# Mutating a nanobody against a bacterial metallo-beta-lactamase superfamily protein

The target is a metallo-beta-lactamase superfamily protein from bacteria: MIILQYGHTKTYFINGLLIDTDYAGTINQFFKCIKENNININDIKYILATHYHPDHIGIVPELMKLGIKLIVIDIQKDYIHFSDNIYKKDKLPFEPIDESKIIILPINKGREFFKSLNIDGEIISTTSHSNDSITIIFDNGDCIIGDIEPESYIDIYKGNNKLKEDWDKINSYNPKKIYYSHH

The starting nanobody, numbered sequentially along its chain, is: QVQLVESGGGLVQAGGSLRLSCAASESTFFIKRMGWFRQAPGPEREFVATIDWWDGNTYYRNSVKGRFTISRDNAKNTVYLQMNNMKPEDTAVYYCAALRPSRRLIEPDADYWGQGTQVTVSS

Co-folded model of the target and the binder:
Amino acid sequence: MIILQYGHTKTYFINGLLIDTDYAGTINQFFKCIKENNININDIKYILATHYHPDHIGIVPELMKLGIKLIVIDIQKDYIHFSDNIYKKDKLPFEPIDESKIIILPINKGREFFKSLNIDGEIISTTSHSNDSITIIFDNGDCIIGDIEPESYIDIYKGNNKLKEDWDKINSYNPKKIYYSHH
Amino acid sequence: QVQLVESGGGLVQAGGSLRLSCAASESTFFIKRMGWFRQAPGPEREFVATIDWWDGNTYYRNSVKGRFTISRDNAKNTVYLQMNNMKPEDTAVYYCAALRPSRRLIEPDADYWGQGTQVTVSS
Repeated sequence: MIILQYGHTKTYFINGLLIDTDYAGTINQFFKCIKENNININDIKYILATHYHPDHIGIVPELMKLGIKLIVIDIQKDYIHFSDNIYKKDKLPFEPIDESKIIILPINKGREFFKSLNIDGEIISTTSHSNDSITIIFDNGDCIIGDIEPESYIDIYKGNNKLKEDWDKINSYNPKKIYYSHH
Repeated sequence: QVQLVESGGGLVQAGGSLRLSCAASESTFFIKRMGWFRQAPGPEREFVATIDWWDGNTYYRNSVKGRFTISRDNAKNTVYLQMNNMKPEDTAVYYCAALRPSRRLIEPDADYWGQGTQVTVSS
């Protein structure tokens, strides 16, 4: 797994799969970053977002125009356009994701999809950050959690069970290393 | 650079209410969260409440949950803290904070701070 950092959000690359992007306006920094990591643009086959906030999907439309396929998990379907009005309000250039070119993947089919890429892992819903947030669990104990808050914060939110539920799910897989988007 | 301007502090009797406001001077596009920290006599600012700027999720310190309500007006770049049923232990300087995505929710290390407003709850 290669960690790509070309702005404020970490992008993860494994076996032709990108996980997350940065804000709109970072495509040139992305191209420089993949070149520095010996990744050819033609080796990138799929994009998967941990969630659809502006800082995780900003160059997805541009990458889709290059033939890269967006995988949308079923719980994320209604969130593909979440960032459209955020970008428009701040007058930033962002083209809405083309729904005719997406692949909807049921979350319980995540392991089958990953196996087709020679990736051993699965996808779980972890919605404490946003309703469309997912976590990627690799069988080697690596976890990509997006923007979920640290486990140590559960005690501060004892009346907020969502963070505890997310960490109970993640911990049931006996994680070895936690990867997040901004740290 | 975002500037944060607080208002609404003051003196209140126990059981009373206050409403704090905090307006951001510029666009909050890169701000993921805004909220309130407080500092009583002692060494540390403590987390009170934050609100996620894009999706509106709210987070409260356990000791204020049910008494305080954080809200936002994205059109005015303003966050509000409605403080009800106030107690003497709520006495503190209240600081507005704005956090970029890289900041963790409860750390007293925000990217931007207001000047603070005194809130005093008399017995």

All structures and binding changes here are computed predictions, not measurements.

Variant 1. K32N and R33H replace two positive residues in the nanobody's CDR1. Lys32 forms a salt bridge with target Asp147 and packs against and hydrogen-bonds to His129, while Arg33 pairs with target Glu149. The modelled interaction gets much weaker, and the parent sequence stays. No reliable pose emerges, so the lost charge pairs are only a possible cause.

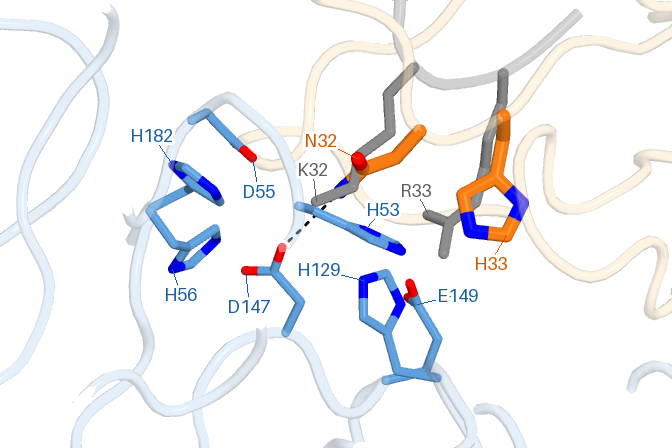
K32N and R33H near target His129, Asp147 and Glu149, with old side chains gray, new ones orange and target residues blue. Each close-up shows one of several predicted models, with close polar atoms joined by dashes; the description keeps to bonds found in a majority of the models.

Variant 2. S27N changes a CDR1 serine that hydrogen-bonds to target Asp90, and R100L changes a CDR3 arginine that grazes target His8. The predicted strength is about the same, and neither mutation is kept. Neither new residue holds a steady contact, suggesting that the old contacts contribute little here.

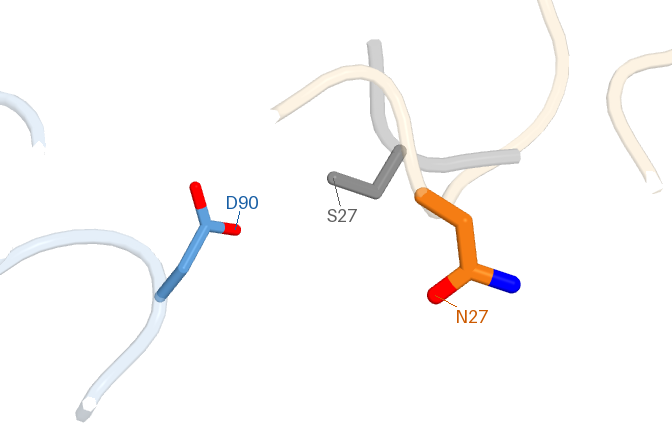
S27N beside target Asp90.

Variant 3. Y59Q replaces a CDR2 tyrosine resting against target Tyr157. This weakens the modelled interaction, so Tyr59 stays. Glutamine still meets Tyr157 and adds a hydrogen bond to target Asn160, but a flexible amide probably covers an aromatic neighbour less well than a ring does.

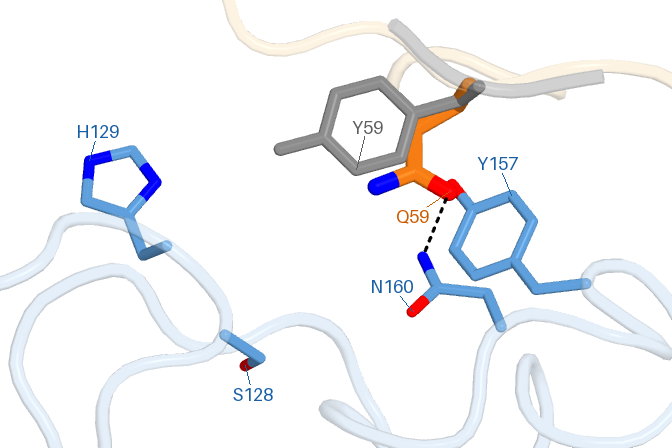
Y59Q with target Tyr157 and Asn160.

Variant 4. D55E lengthens a CDR2 acid that hydrogen-bonds to target His53 and packs against Phe82. The modelled interaction gets stronger, and this becomes the parent sequence. Glu55 keeps both contacts and adds packing against target His53 and Ser130, while binder Asn77 gains a hydrogen bond to target Lys89. The extra reach seems to outweigh approaching the like charge of target Asp132.

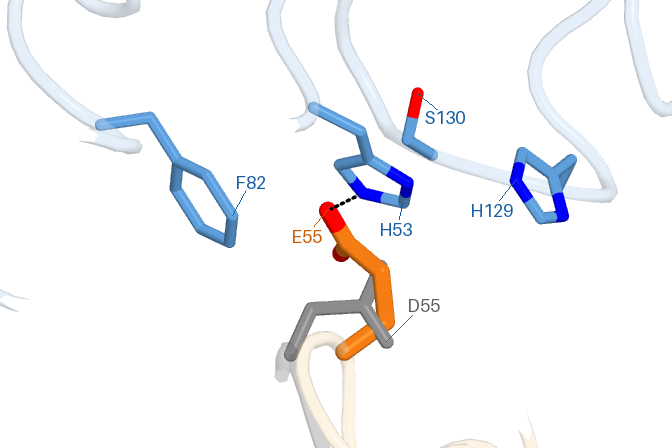
D55E among target His53, Phe82 and Ser130.

Variant 5. S102T adds a methyl group to a CDR3 serine that only brushes target His182 and His183. The modelled interaction hardly changes, and serine is retained. Threonine merely skims those histidines and target His8, apparently too short to make useful contact.

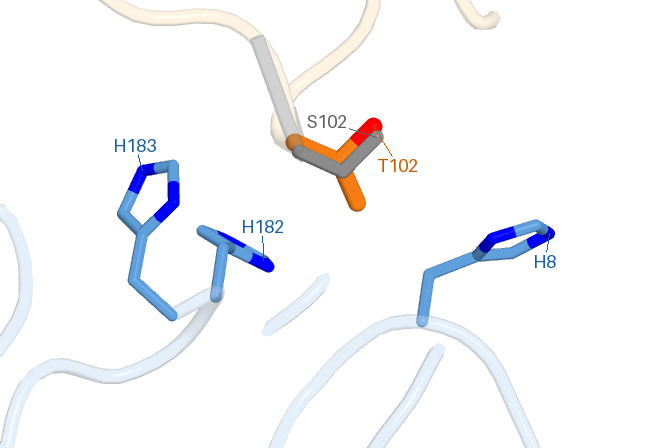
S102T near target His8, His182 and His183.

Variant 6. S27K puts lysine in place of the CDR1 serine bonded to target Asp90. The result is a weaker modelled interaction, and the mutation is dropped. Lysine finds no steady partner despite the nearby acid, and binder Asn77 loses its bond to target Lys89. An opposite charge nearby does not guarantee a salt bridge.

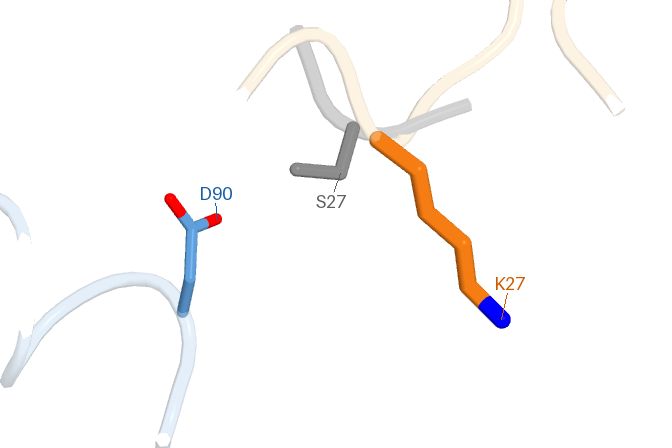
S27K beside target Asp90.

Variant 7. S27Q offers target Asp90 a neutral amide in place of the same serine. The modelled interaction weakens, so Ser27 remains. Glutamine only grazes Asp90, binder Phe29 leaves target Ile86, and the Asn77 bond is lost again. Since asparagine gives up the Asp90 bond harmlessly in variant 2, these longer side chains may hurt by disturbing neighbouring contacts.

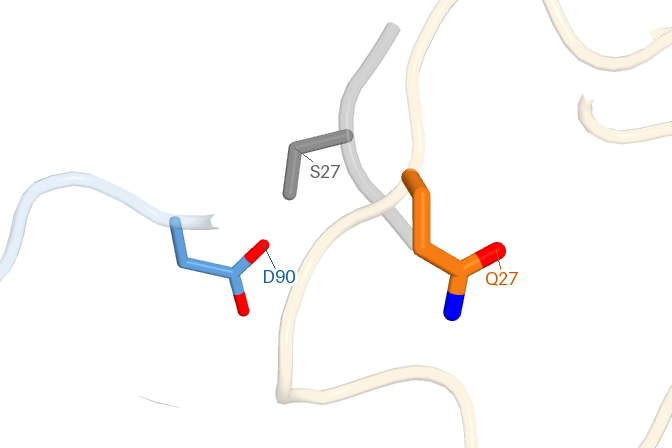
S27Q beside target Asp90.

Variant 8. F30I, E55D, P101I and L105S span all three CDRs. On the target, Phe30 touches Tyr23, Glu55 touches His53, Phe82 and Ser130, Pro101 touches His182, and Leu105 touches Tyr153 and Tyr157. The modelled interaction becomes far weaker, and the set is discarded. Ile101 finds target His8, Tyr23 and Asp55, but Ile30 scarcely reaches Tyr23 and Ser105 has no steady contact. Lost packing on tyrosines probably compounds the reversal of variant 4.

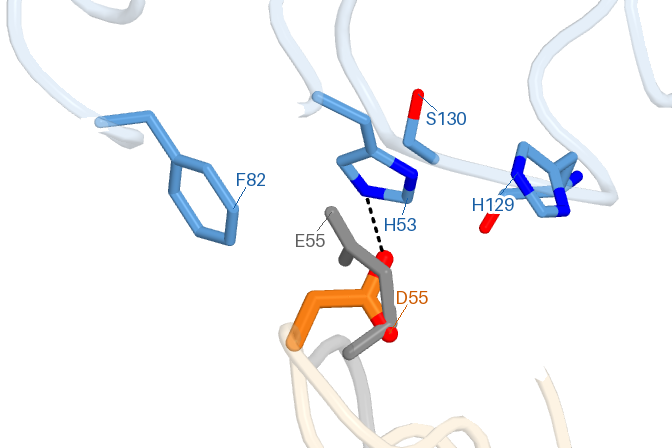
E55D among target His53, Phe82 and Ser130.

Variant 9. W54M replaces the CDR2 tryptophan lying across target His53, Pro54, Asp55, Phe82 and Ile86. Predicted binding is weaker, and Trp54 stays. Methionine keeps His53, Pro54 and Ile86 but misses the others, and binder Phe29 loses target Ile86 and Tyr87. A thin chain seems unable to fill the space of the broad indole ring.

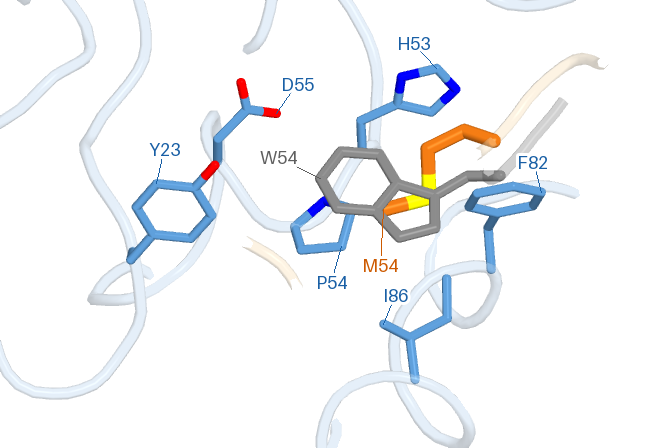
W54M with target His53, Pro54, Asp55, Phe82 and Ile86.

Variant 10. F29I and R33Y both alter CDR1. Phe29 sits among target Tyr23, Pro54, Ile86, Tyr87, Asp90 and Leu92, and Arg33 pairs with target Glu149. Together they strengthen the modelled interaction and enter the parent sequence. Ile29 keeps that packing, apart from Leu92, and adds a backbone hydrogen bond to Asp90, while Tyr33 only skims the target. The salt bridges of both Arg33 and Lys32 disappear, so neither looks essential. The loop may sit better, though the credit cannot be divided.

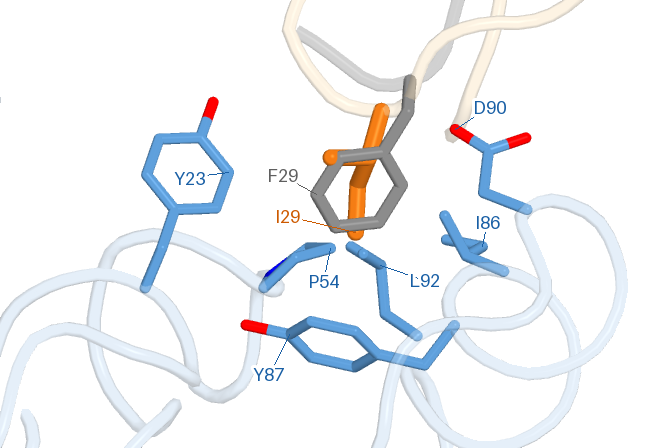
F29I among target Tyr23, Pro54, Ile86, Tyr87, Asp90 and Leu92.

Variant 11. I29F and F30R in CDR1 accompany P101G and R104S in CDR3. Ile29 fills the patch just described, Phe30 meets target His8 and Tyr23, Pro101 meets target Asp55 and His182, and Arg104 meets target Pro150, Tyr153 and His183. The modelled interaction weakens sharply, and none is kept. Phe29 now packs only against Asp90, and Gly101 makes little contact. New hydrogen bonds, from the Arg30 backbone to Tyr23 and Asp90 and from Ser104 to Tyr153, apparently cannot repay the lost packing.

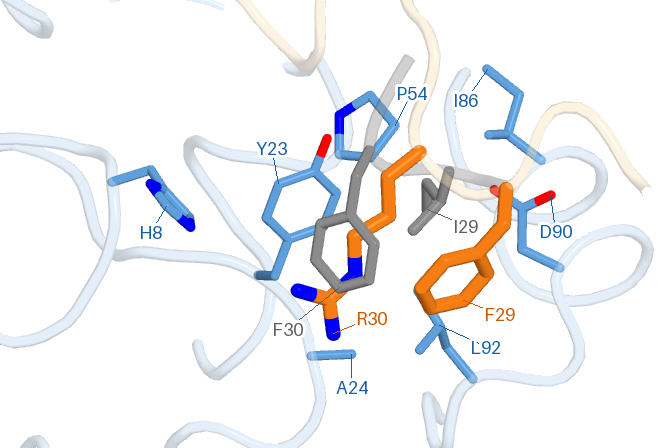
I29F and F30R near target Tyr23, Ile86 and Asp90.

Variant 12. K32Q in CDR1 joins L99K, S102Y and E107T in CDR3. Lys32 brushes target His53 and His129, Leu99 has no steady partner, Ser102 contacts target His182 and His183, and Glu107 grazes target Tyr153. The modelled interaction grows stronger, and all four are carried forward. Tyr102 packs against target Asp147, Ile148, Glu149, Pro150, His182 and His183, and hydrogen-bonds to His183. Thr107 meets target Ile156, while Gln32 and Lys99 stay peripheral. The tyrosine, reaching where serine and threonine cannot, is the likeliest contributor, but it is not tested alone.

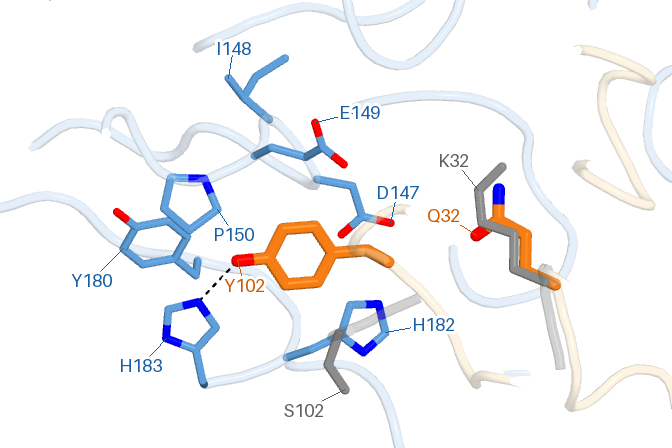
S102Y and K32Q, with the old binder laid onto the new pose, near target Asp147 to Pro150, His182 and His183.

Variant 13. Y33D and Y102R exchange two tyrosines for charged residues. Tyr33 only brushes target His129, whereas Tyr102 holds the broad contact just gained. A weaker modelled interaction follows, leaving the parent sequence unchanged. Asp33 has no steady partner and Arg102 packs only against target His182, which suggests that length cannot substitute for a ring at position 102.

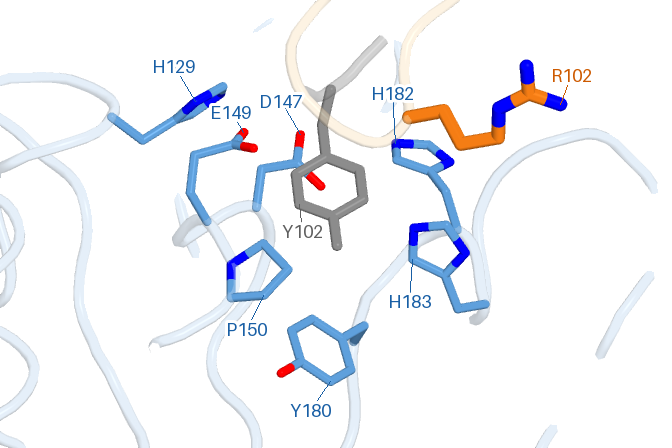
Y102R near target Asp147, Glu149, His182 and His183.

Variant 14. I29V shortens the CDR1 residue nestled by target Tyr23 and Ile86. R104F replaces a CDR3 arginine that now forms a salt bridge with target Glu149 and a hydrogen bond with Asn160. The modelled interaction gets weaker, and both are dropped. Val29 keeps most of the packing. Phe104 lies against target Glu149 and Tyr157 but cannot make arginine's side-chain bonds, and binder Tyr102 loses part of its hold. Either loss could explain the decline.

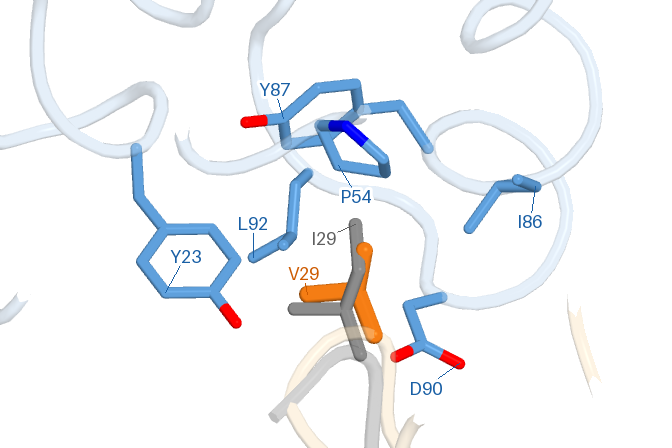
I29V among target Tyr23, Pro54, Ile86, Tyr87, Asp90 and Leu92.

Variant 15. F30L, W54L, E55T and I106V shrink side chains in every CDR. Phe30 touches target Tyr23, Trp54 and Glu55 share target His53 and Phe82, and Ile106 touches target Ile156. The modelled interaction is much weaker, and the parent sequence stands. The pose is too uncertain to assign contacts, although variants 4 and 9 make positions 54 and 55 plausible suspects.

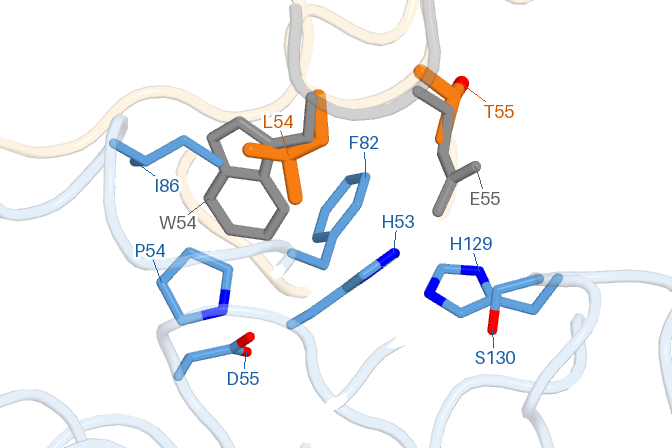
W54L and E55T near target His53, Pro54, Phe82 and Ile86.

Variant 16. F30R and T107D introduce charges where CDR1 Phe30 meets target Tyr23 and CDR3 Thr107 meets target Ile156. The pair weakens the modelled interaction and is not kept. Arg30 still lies against Tyr23 and its backbone bonds to target Asp90, while Asp107 trades Ile156 for a hydrogen bond to target Tyr153. Binder Tyr102 loses its packing on target Pro150 and its bond to His183, which may outweigh the new polar contacts.

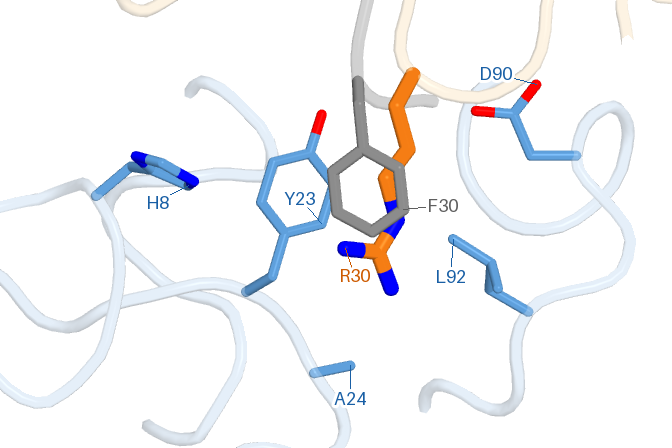
F30R near target Tyr23 and Asp90.

The best design is variant 12, which carries F29I, K32Q, R33Y, D55E, L99K, S102Y and E107T. Its interface is confidently predicted, and its modelled interaction is far stronger than that of the starting nanobody.

Its sequence is: QVQLVESGGGLVQAGGSLRLSCAASESTIFIQYMGWFRQAPGPEREFVATIDWWEGNTYYRNSVKGRFTISRDNAKNTVYLQMNNMKPEDTAVYYCAAKRPYRRLITPDADYWGQGTQVTVSS

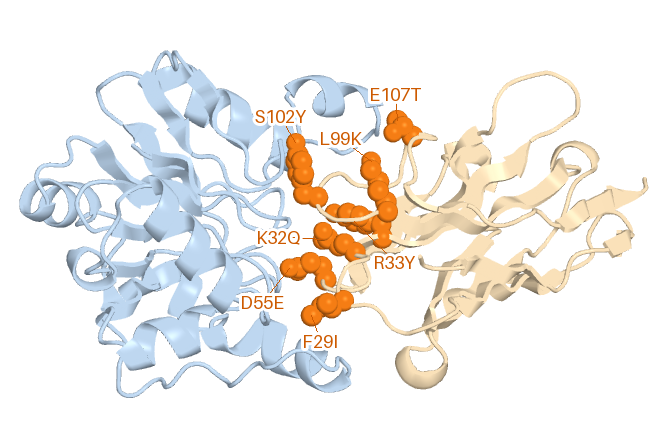
The final complex, with the target pale blue, the binder pale orange and side chains that differ from the start as orange spheres.

Against this target, the predictions favor close packing by all three loops. In CDR1, they favor a branched hydrophobic residue, Ile29, against target Tyr23, Pro54, Ile86 and Tyr87, with aromatic Phe30 alongside. In CDR2, single mutations give the clearest evidence: broad Trp54 and long, acidic Glu55 suit target His53 and Phe82, and aromatic Tyr59 suits target Tyr157. In CDR3, combined mutations point to Tyr102 between target Asp147 to Pro150 and His182 and His183, positive Arg104 at target Glu149, and branched, uncharged Ile106 and Thr107 on target Ile156.

The predictions disfavor shrinking these anchors, replacing their rings with charged or flexible chains, and placing lysine or glutamine at binder position 27. The starting salt bridges at binder positions 32 and 33 appear dispensable, although asparagine and histidine together fare badly there. In these models, a new hydrogen bond seldom makes up for lost packing.